# Designing an antibody against an EthD domain-containing protein

The target was a bacterial EthD domain-containing protein: MVKLIFCLRRKPGMSPQDFRDYWANHHAPLVQKHARALGIQRYVQSYTLPSSGFSRIADARGAPEAFDGVAELWFTSTSDMKERGATEEGRAAGRALLEDEARFIDLARSPLWISEEKEFL

The starting antibody Fv, numbered sequentially along each chain, was: VH: QVQLVESGGGSVQPGRSLRLSCEASGFTFDDYEMHWVRQPPGKGLEWVSSISKGGLVTAYADSVKGRFTISRDNARNSLYLQMNSLRLEDTAFYYCAKDYSDNPDIPDALGYWGQGTLVTVSS VL: QSVLTQPPSASGTPGQRVTISCSGSSSDIDGALVYWYQQLPGTAPKLLIYRNDERPSGVPDRFSGSRSGTSASLAISGLRSEDEADYYCAAIPGWWRLEEVFGTGTKVTVL

Predicted structure:
């Protein structure tokens, strides 16, 4: 299993509520629709909690500004991701997701990467 | 019949700007990704830039990032390339290209090309 | 900018088979589809092979493509004088990238 981690910043001018609503209610169904074609095994959205008192944890570490949320996507392997992404259905799925991401995500300020996991608990 | 007609080429000095246009016909323009590809005289093809069908996603070759801007006007069936801070190495024929696929949801190769417009950057 | 490697030239006599290689790094070609373009002198490129090995309508079956790993190949069987042109491969990435990568080009000469 490998995991794609996508740390999201909303587009300029979009409210946190509009961002979360679009992500959960418009983008997530599109991910679900294309999950089989792309080989997505699991999809999780993590929403940053506003004004919960936890900002002091970040302050104590001198951390940069939090992201608006984090998307996590699990795949069988990087080889499977590449193979499925090259199919007609995979290419169509990838383009649809990328174009939809551009509607609500500030892509230039939203890093993503592929990782592997080691569980300690 | 798919037609792509480039214009706006010409001779300019280094550091100047040009704007290329591509007029498209024979297909539903806003259903397809569009591309710019260049070819220095006597040399090979080099991808320059691409733009998604809605215009929201763009990509650029490293050699032109920060200097060139791709855009489209879907109401006018027009593709544009704004070229700023032009350099000698930007001298090339510039081709407008359309995706080969008949299915707008499935991107594919650069199947249809215009005739090209020449950009010459010289002192 | 990334580029796919092709031999600068290839030649053959009429009726012979000519093969053009195309190779790239894993980041440029792995998970991508390979395409081939023919460019006759003074003209725009023309799509010759798409998705590694498929031919558009109107392209003769003496043109064939193949793909193995990070390498691809164009073969021209039954070489004709009209095949004298420049040939470019390209890698069109899958769902991860919008970027495209061209080969260095191969000039085919018919002797």

All structures and binding effects described here came from computation, not from experiment.

## 1. Heavy-chain D108L + light-chain R51Y + G94A

Heavy-chain D108L + light-chain R51Y + G94A was predicted to bind far worse than the start, which remained the working design. Light-chain R51 had formed a salt bridge with target E88, something uncharged tyrosine cannot do, while the other replaced residues had only grazed the target. The variant could not be placed reliably, and no single substitution could be blamed.

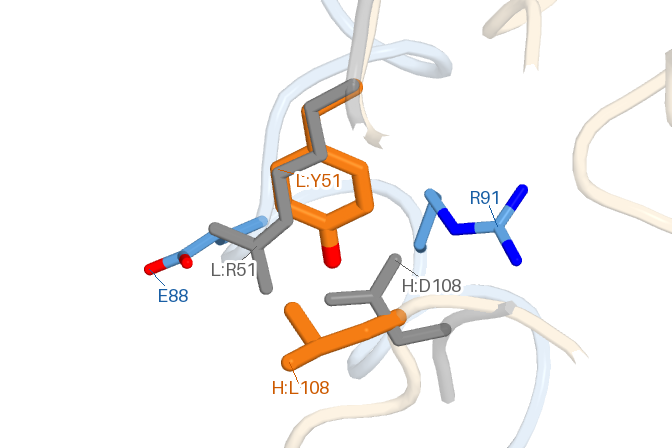
Light-chain R51Y and heavy-chain D108L near target E88 and R91, with old side chains gray, new ones orange and target residues blue. These views use one predicted model apiece and draw its polar contacts as dashes; a bond that most other predictions lack is treated as absent in the text.

## 2. Heavy-chain D108G + light-chain G31Y + L33E

Heavy-chain D108G + light-chain G31Y + L33E came out ahead in the prediction and became the working design. Light-chain Y31 lay against target K82 and E83, where glycine had offered little. Light-chain E33 traded leucine's contact with target A86 for packing on T87, a hydrogen bond to the E88 backbone and a salt bridge with R91. These gains plausibly outweighed its closeness to the like-charged E88. Heavy-chain position 108 stayed peripheral.

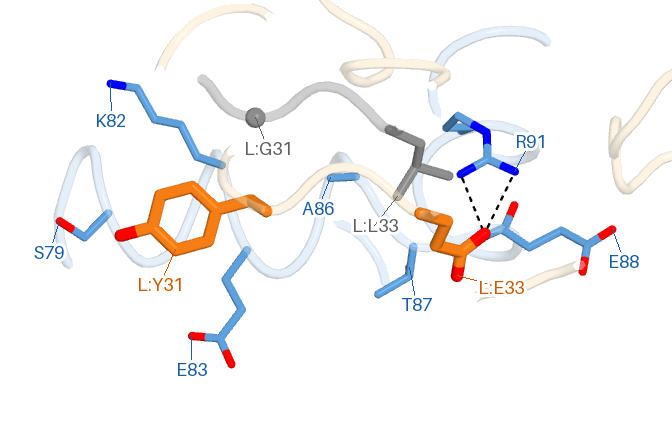
Light-chain L33E and G31Y with target K82, E83, T87, E88 and R91.

## 3. Heavy-chain E33D

Heavy-chain E33D was predicted to impair binding and was dropped. The glutamate had made a salt bridge with target R95. Aspartate keeps the charge but is one carbon shorter, so reach may have mattered, though no dependable structure emerged to show it.

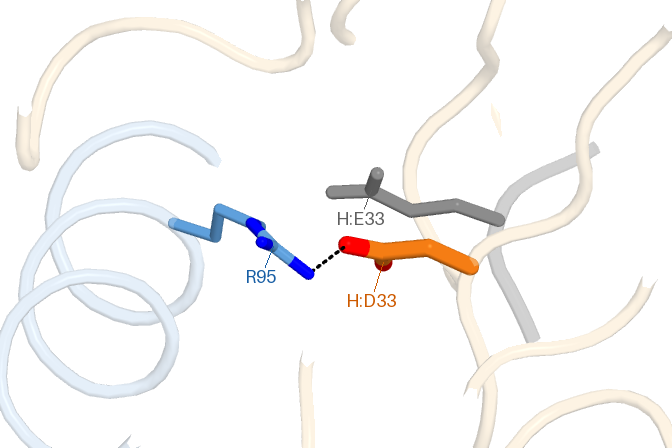
Heavy-chain E33D beside target R95.

## 4. Heavy-chain L56T + light-chain G94Q + W95F

Heavy-chain L56T + light-chain G94Q + W95F was far inferior by the computed score and was discarded. Heavy-chain L56 had rested on target E99, A102 and R103, and light-chain W95 on target L38, G85 and G94. Smaller replacements may have covered those surfaces poorly, or glutamine may have crowded the space around light-chain G94. The variant's placement was too uncertain to tell.

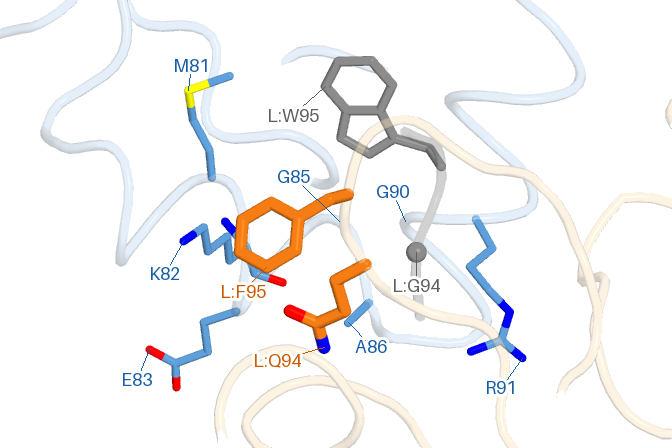
Light-chain W95F and G94Q, laid onto the earlier design's pose, near target M81, G85, A86 and R91.

## 5. Heavy-chain Y32H + light-chain Y35L

Heavy-chain Y32H + light-chain Y35L was predicted to improve binding, and both substitutions were carried forward. Neither new residue touched the target consistently, and the hydrogen bond from light-chain Y35 to target R91 disappeared. The contacts did not explain this gain.

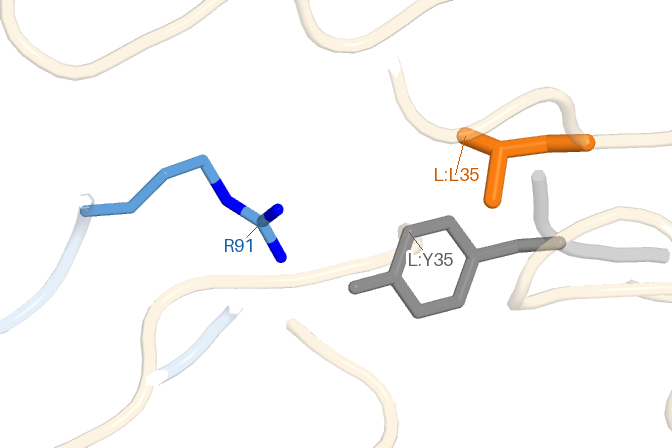
Light-chain Y35L near target R91.

## 6. Heavy-chain L56Y + light-chain R51M + G94L

Heavy-chain L56Y + light-chain R51M + G94L came out far behind the working design in the prediction, with no trustworthy complex. Methionine could not keep light-chain R51's salt bridge to target E88. Added bulk might also have fitted badly, whether at heavy-chain 56 against target E99, A102 and R103 or at light-chain 94.

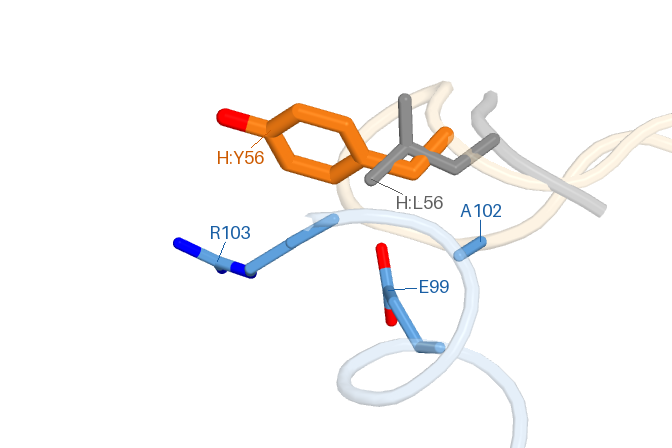
Heavy-chain L56Y with target E99, A102 and R103.

## 7. Heavy-chain E33N

Heavy-chain E33N was predicted to be very harmful and was rejected. Asparagine lacks both the length and the charge with which glutamate had engaged target R95. Its position could not be modelled reliably, but a larger setback than aspartate's suggested that charge mattered as well as reach.

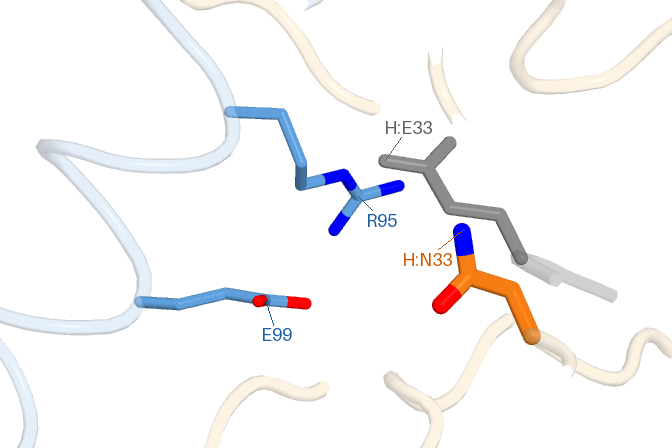
Heavy-chain E33N near target R95 and E99.

## 8. Light-chain Y31G

The reversion light-chain Y31G was predicted to bind worse, so tyrosine stayed. Packing against target K82 and E83 gave way to faint contact with K82 and A86. This isolated one substitution from variant 2 and suggested that the ring contributed by covering those long side chains.

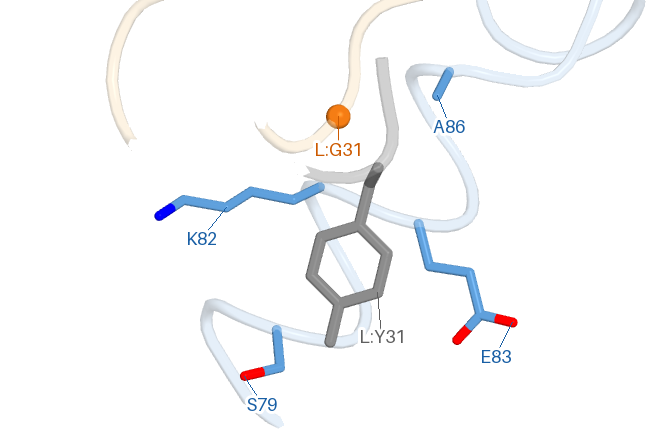
Light-chain Y31G with target S79, K82, E83 and A86.

## 9. Heavy-chain P107A

Heavy-chain P107A was predicted to bind far better and joined the working design. Alanine gave up proline's packing on target R95, kept its contacts with R91 and A92, and added a backbone-to-backbone hydrogen bond with E88. Unlike proline, alanine has a backbone NH to donate, which probably helped.

Elsewhere, the backbones of heavy-chain G55 and L56 gained hydrogen bonds to target E99, and heavy-chain Y100 bonded to target E88. The small change seemed to let the heavy chain settle more closely along the target's helix.

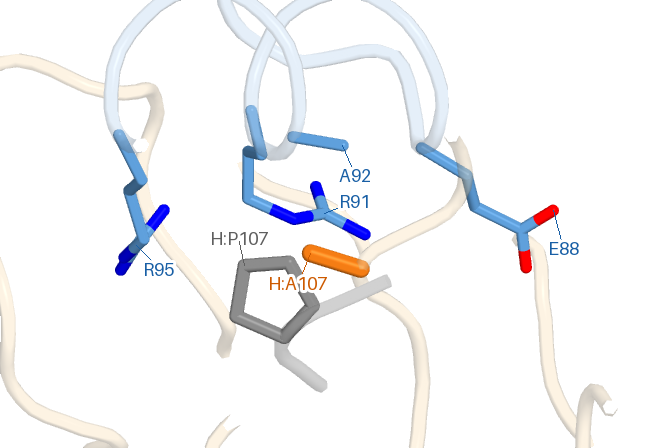
Heavy-chain P107A with target E88, R91, A92 and R95.

## 10. Light-chain L35Y

Light-chain L35Y came out about level in the prediction and was not adopted. Leucine had made no lasting contact, whereas tyrosine hydrogen-bonded to target E88. Light-chain E33 meanwhile shifted its packing from target R91 to T87, so gains and losses may have cancelled.

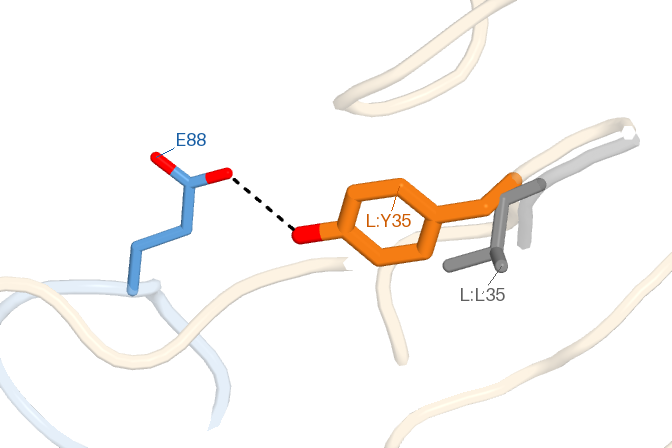
Light-chain L35Y beside target E88.

## 11. Heavy-chain E33Q + light-chain I92G

Heavy-chain E33Q + light-chain I92G was predicted to impair binding severely and was set aside. Glutamine kept glutamate's length but not the charge that paired with target R95, while glycine removed a side chain that had leaned on target R91. Either loss could explain why no convincing binding arrangement emerged.

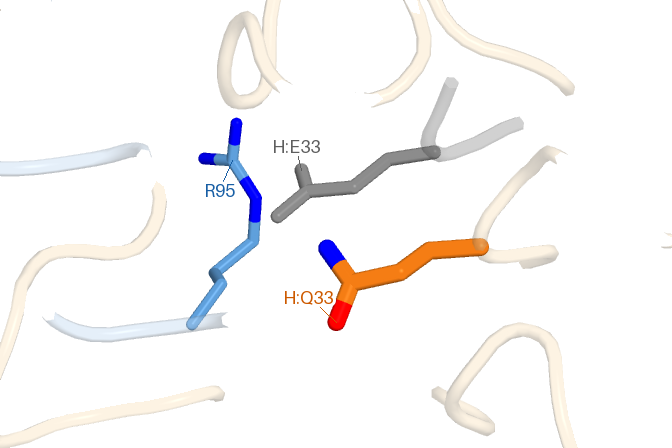
Heavy-chain E33Q beside target R95.

## 12. Heavy-chain A107R + G108L + light-chain L98F

Heavy-chain A107R + G108L + light-chain L98F fell far behind the working design in the prediction. Arginine lost alanine's backbone bond to target E88 and its packing on R91 and A92, and brought positive charge near R95. Heavy-chain G55 and L56 also lost their bonds to target E99. New packing, by heavy-chain L108 on target E88 and light-chain F98 on target R95, apparently could not compensate.

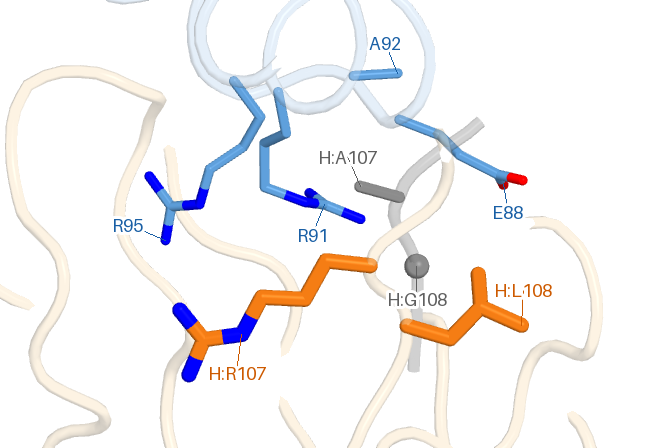
Heavy-chain A107R and G108L with target E88, R91, A92 and R95.

## 13. Heavy-chain G55D + light-chain Y31S

Heavy-chain G55D + light-chain Y31S was inferior by the computed score and was not kept. Aspartate preserved glycine's backbone bond to target E99 but put a like charge beside it. Serine lost tyrosine's packing on target K82 and E83, much as glycine had. Both substitutions may have contributed.

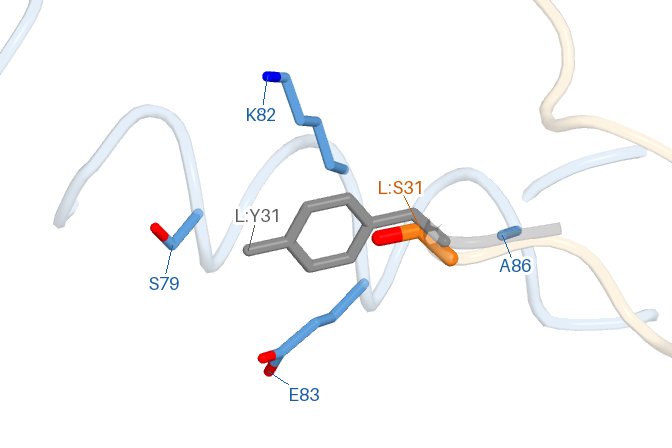
Light-chain Y31S with target S79, K82, E83 and A86.

## 14. Light-chain L35Y + I92S

Light-chain L35Y + I92S was predicted to be roughly harmless, leaving the working design unchanged. Serine retained isoleucine's packing on target R91 and added a hydrogen bond, while tyrosine made no consistent contact this time. The salt bridge to target R91 passed from light-chain E33 to light-chain E100, perhaps an even exchange.

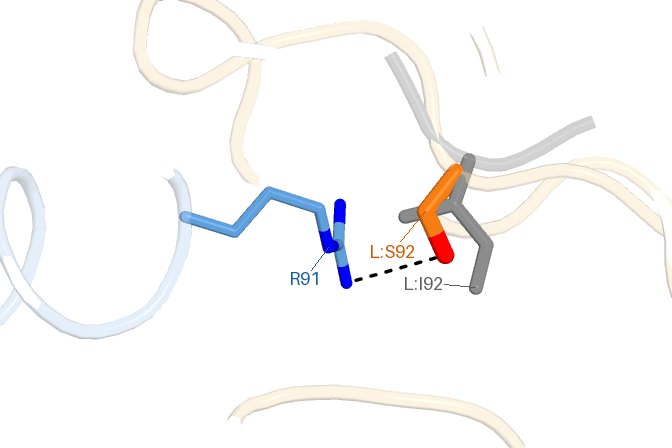
Light-chain I92S beside target R91.

## 15. Light-chain I29L

Light-chain I29L was predicted to bind about as well as the working design and was not retained. Neither residue engaged the target steadily, so this conservative swap probably disturbed little, although heavy-chain L56 picked up contact with target A102.

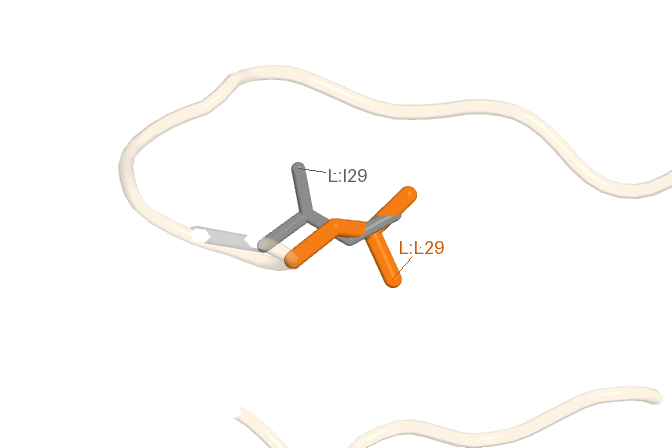
Light-chain I29L, with no target residue near enough to draw.

## 16. Heavy-chain G54S + light-chain Y31D + G94F

Heavy-chain G54S + light-chain Y31D + G94F was predicted to bind far worse and was dropped. Serine might have disturbed heavy-chain G54's backbone bond to target E99, aspartate replaced a packing ring with negative charge near target E83, and phenylalanine added bulk where light-chain G94 had skimmed the target. Without a reliable structure, these remained possibilities.

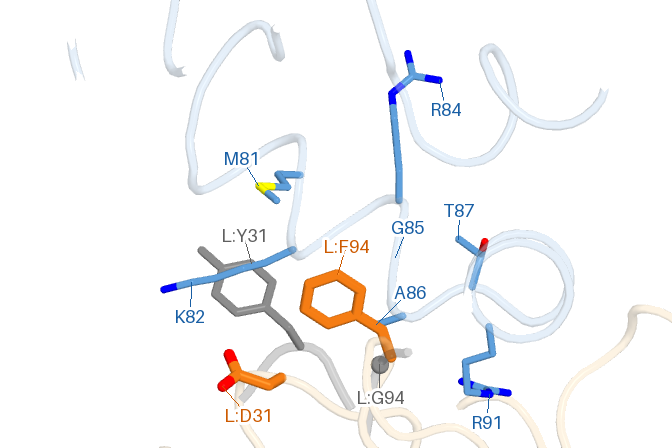
Light-chain Y31D and G94F, laid onto the earlier design's pose, near target K82, G85, A86 and R91.

## The final design and what the target favors

The best design was variant 9, predicted to bind far better than the start. It carried heavy-chain Y32H + P107A + D108G and light-chain G31Y + L33E + Y35L.

Its sequence was: VH: QVQLVESGGGSVQPGRSLRLSCEASGFTFDDHEMHWVRQPPGKGLEWVSSISKGGLVTAYADSVKGRFTISRDNARNSLYLQMNSLRLEDTAFYYCAKDYSDNPDIAGALGYWGQGTLVTVSS VL: QSVLTQPPSASGTPGQRVTISCSGSSSDIDYAEVLWYQQLPGTAPKLLIYRNDERPSGVPDRFSGSRSGTSASLAISGLRSEDEADYYCAAIPGWWRLEEVFGTGTKVTVL

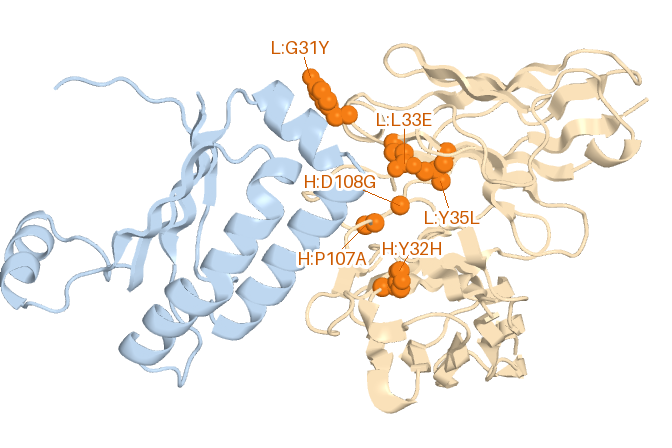
The whole final complex, with the target pale blue, the binder pale orange and side chains that differ from the start as orange spheres.

The predictions favored a binder that matched the mixed charges of the target's helical surface. That meant glutamate at heavy-chain 33 for target R95, arginine at light-chain 51 for target E88, and an acidic partner such as light-chain E33 for target R91. Of these, only the first was tested by single substitutions.

They also favored close backbone contact. Alanine at heavy-chain 107 was small and free to hydrogen-bond to target E88, while heavy-chain G54, G55 and L56 presented their backbones to target E99. For packing, tyrosine at light-chain 31 was preferred against target K82 and E83, and light-chain W95 covered target G85 and G94. Light-chain 29 and 35 appeared more forgiving.

The predictions argued against shortening or neutralizing heavy-chain E33 and against stripping the ring from light-chain 31. More tentatively, since the evidence came from combined substitutions, they discouraged placing like charges beside target R95 or E99, replacing light-chain R51, and enlarging light-chain G94.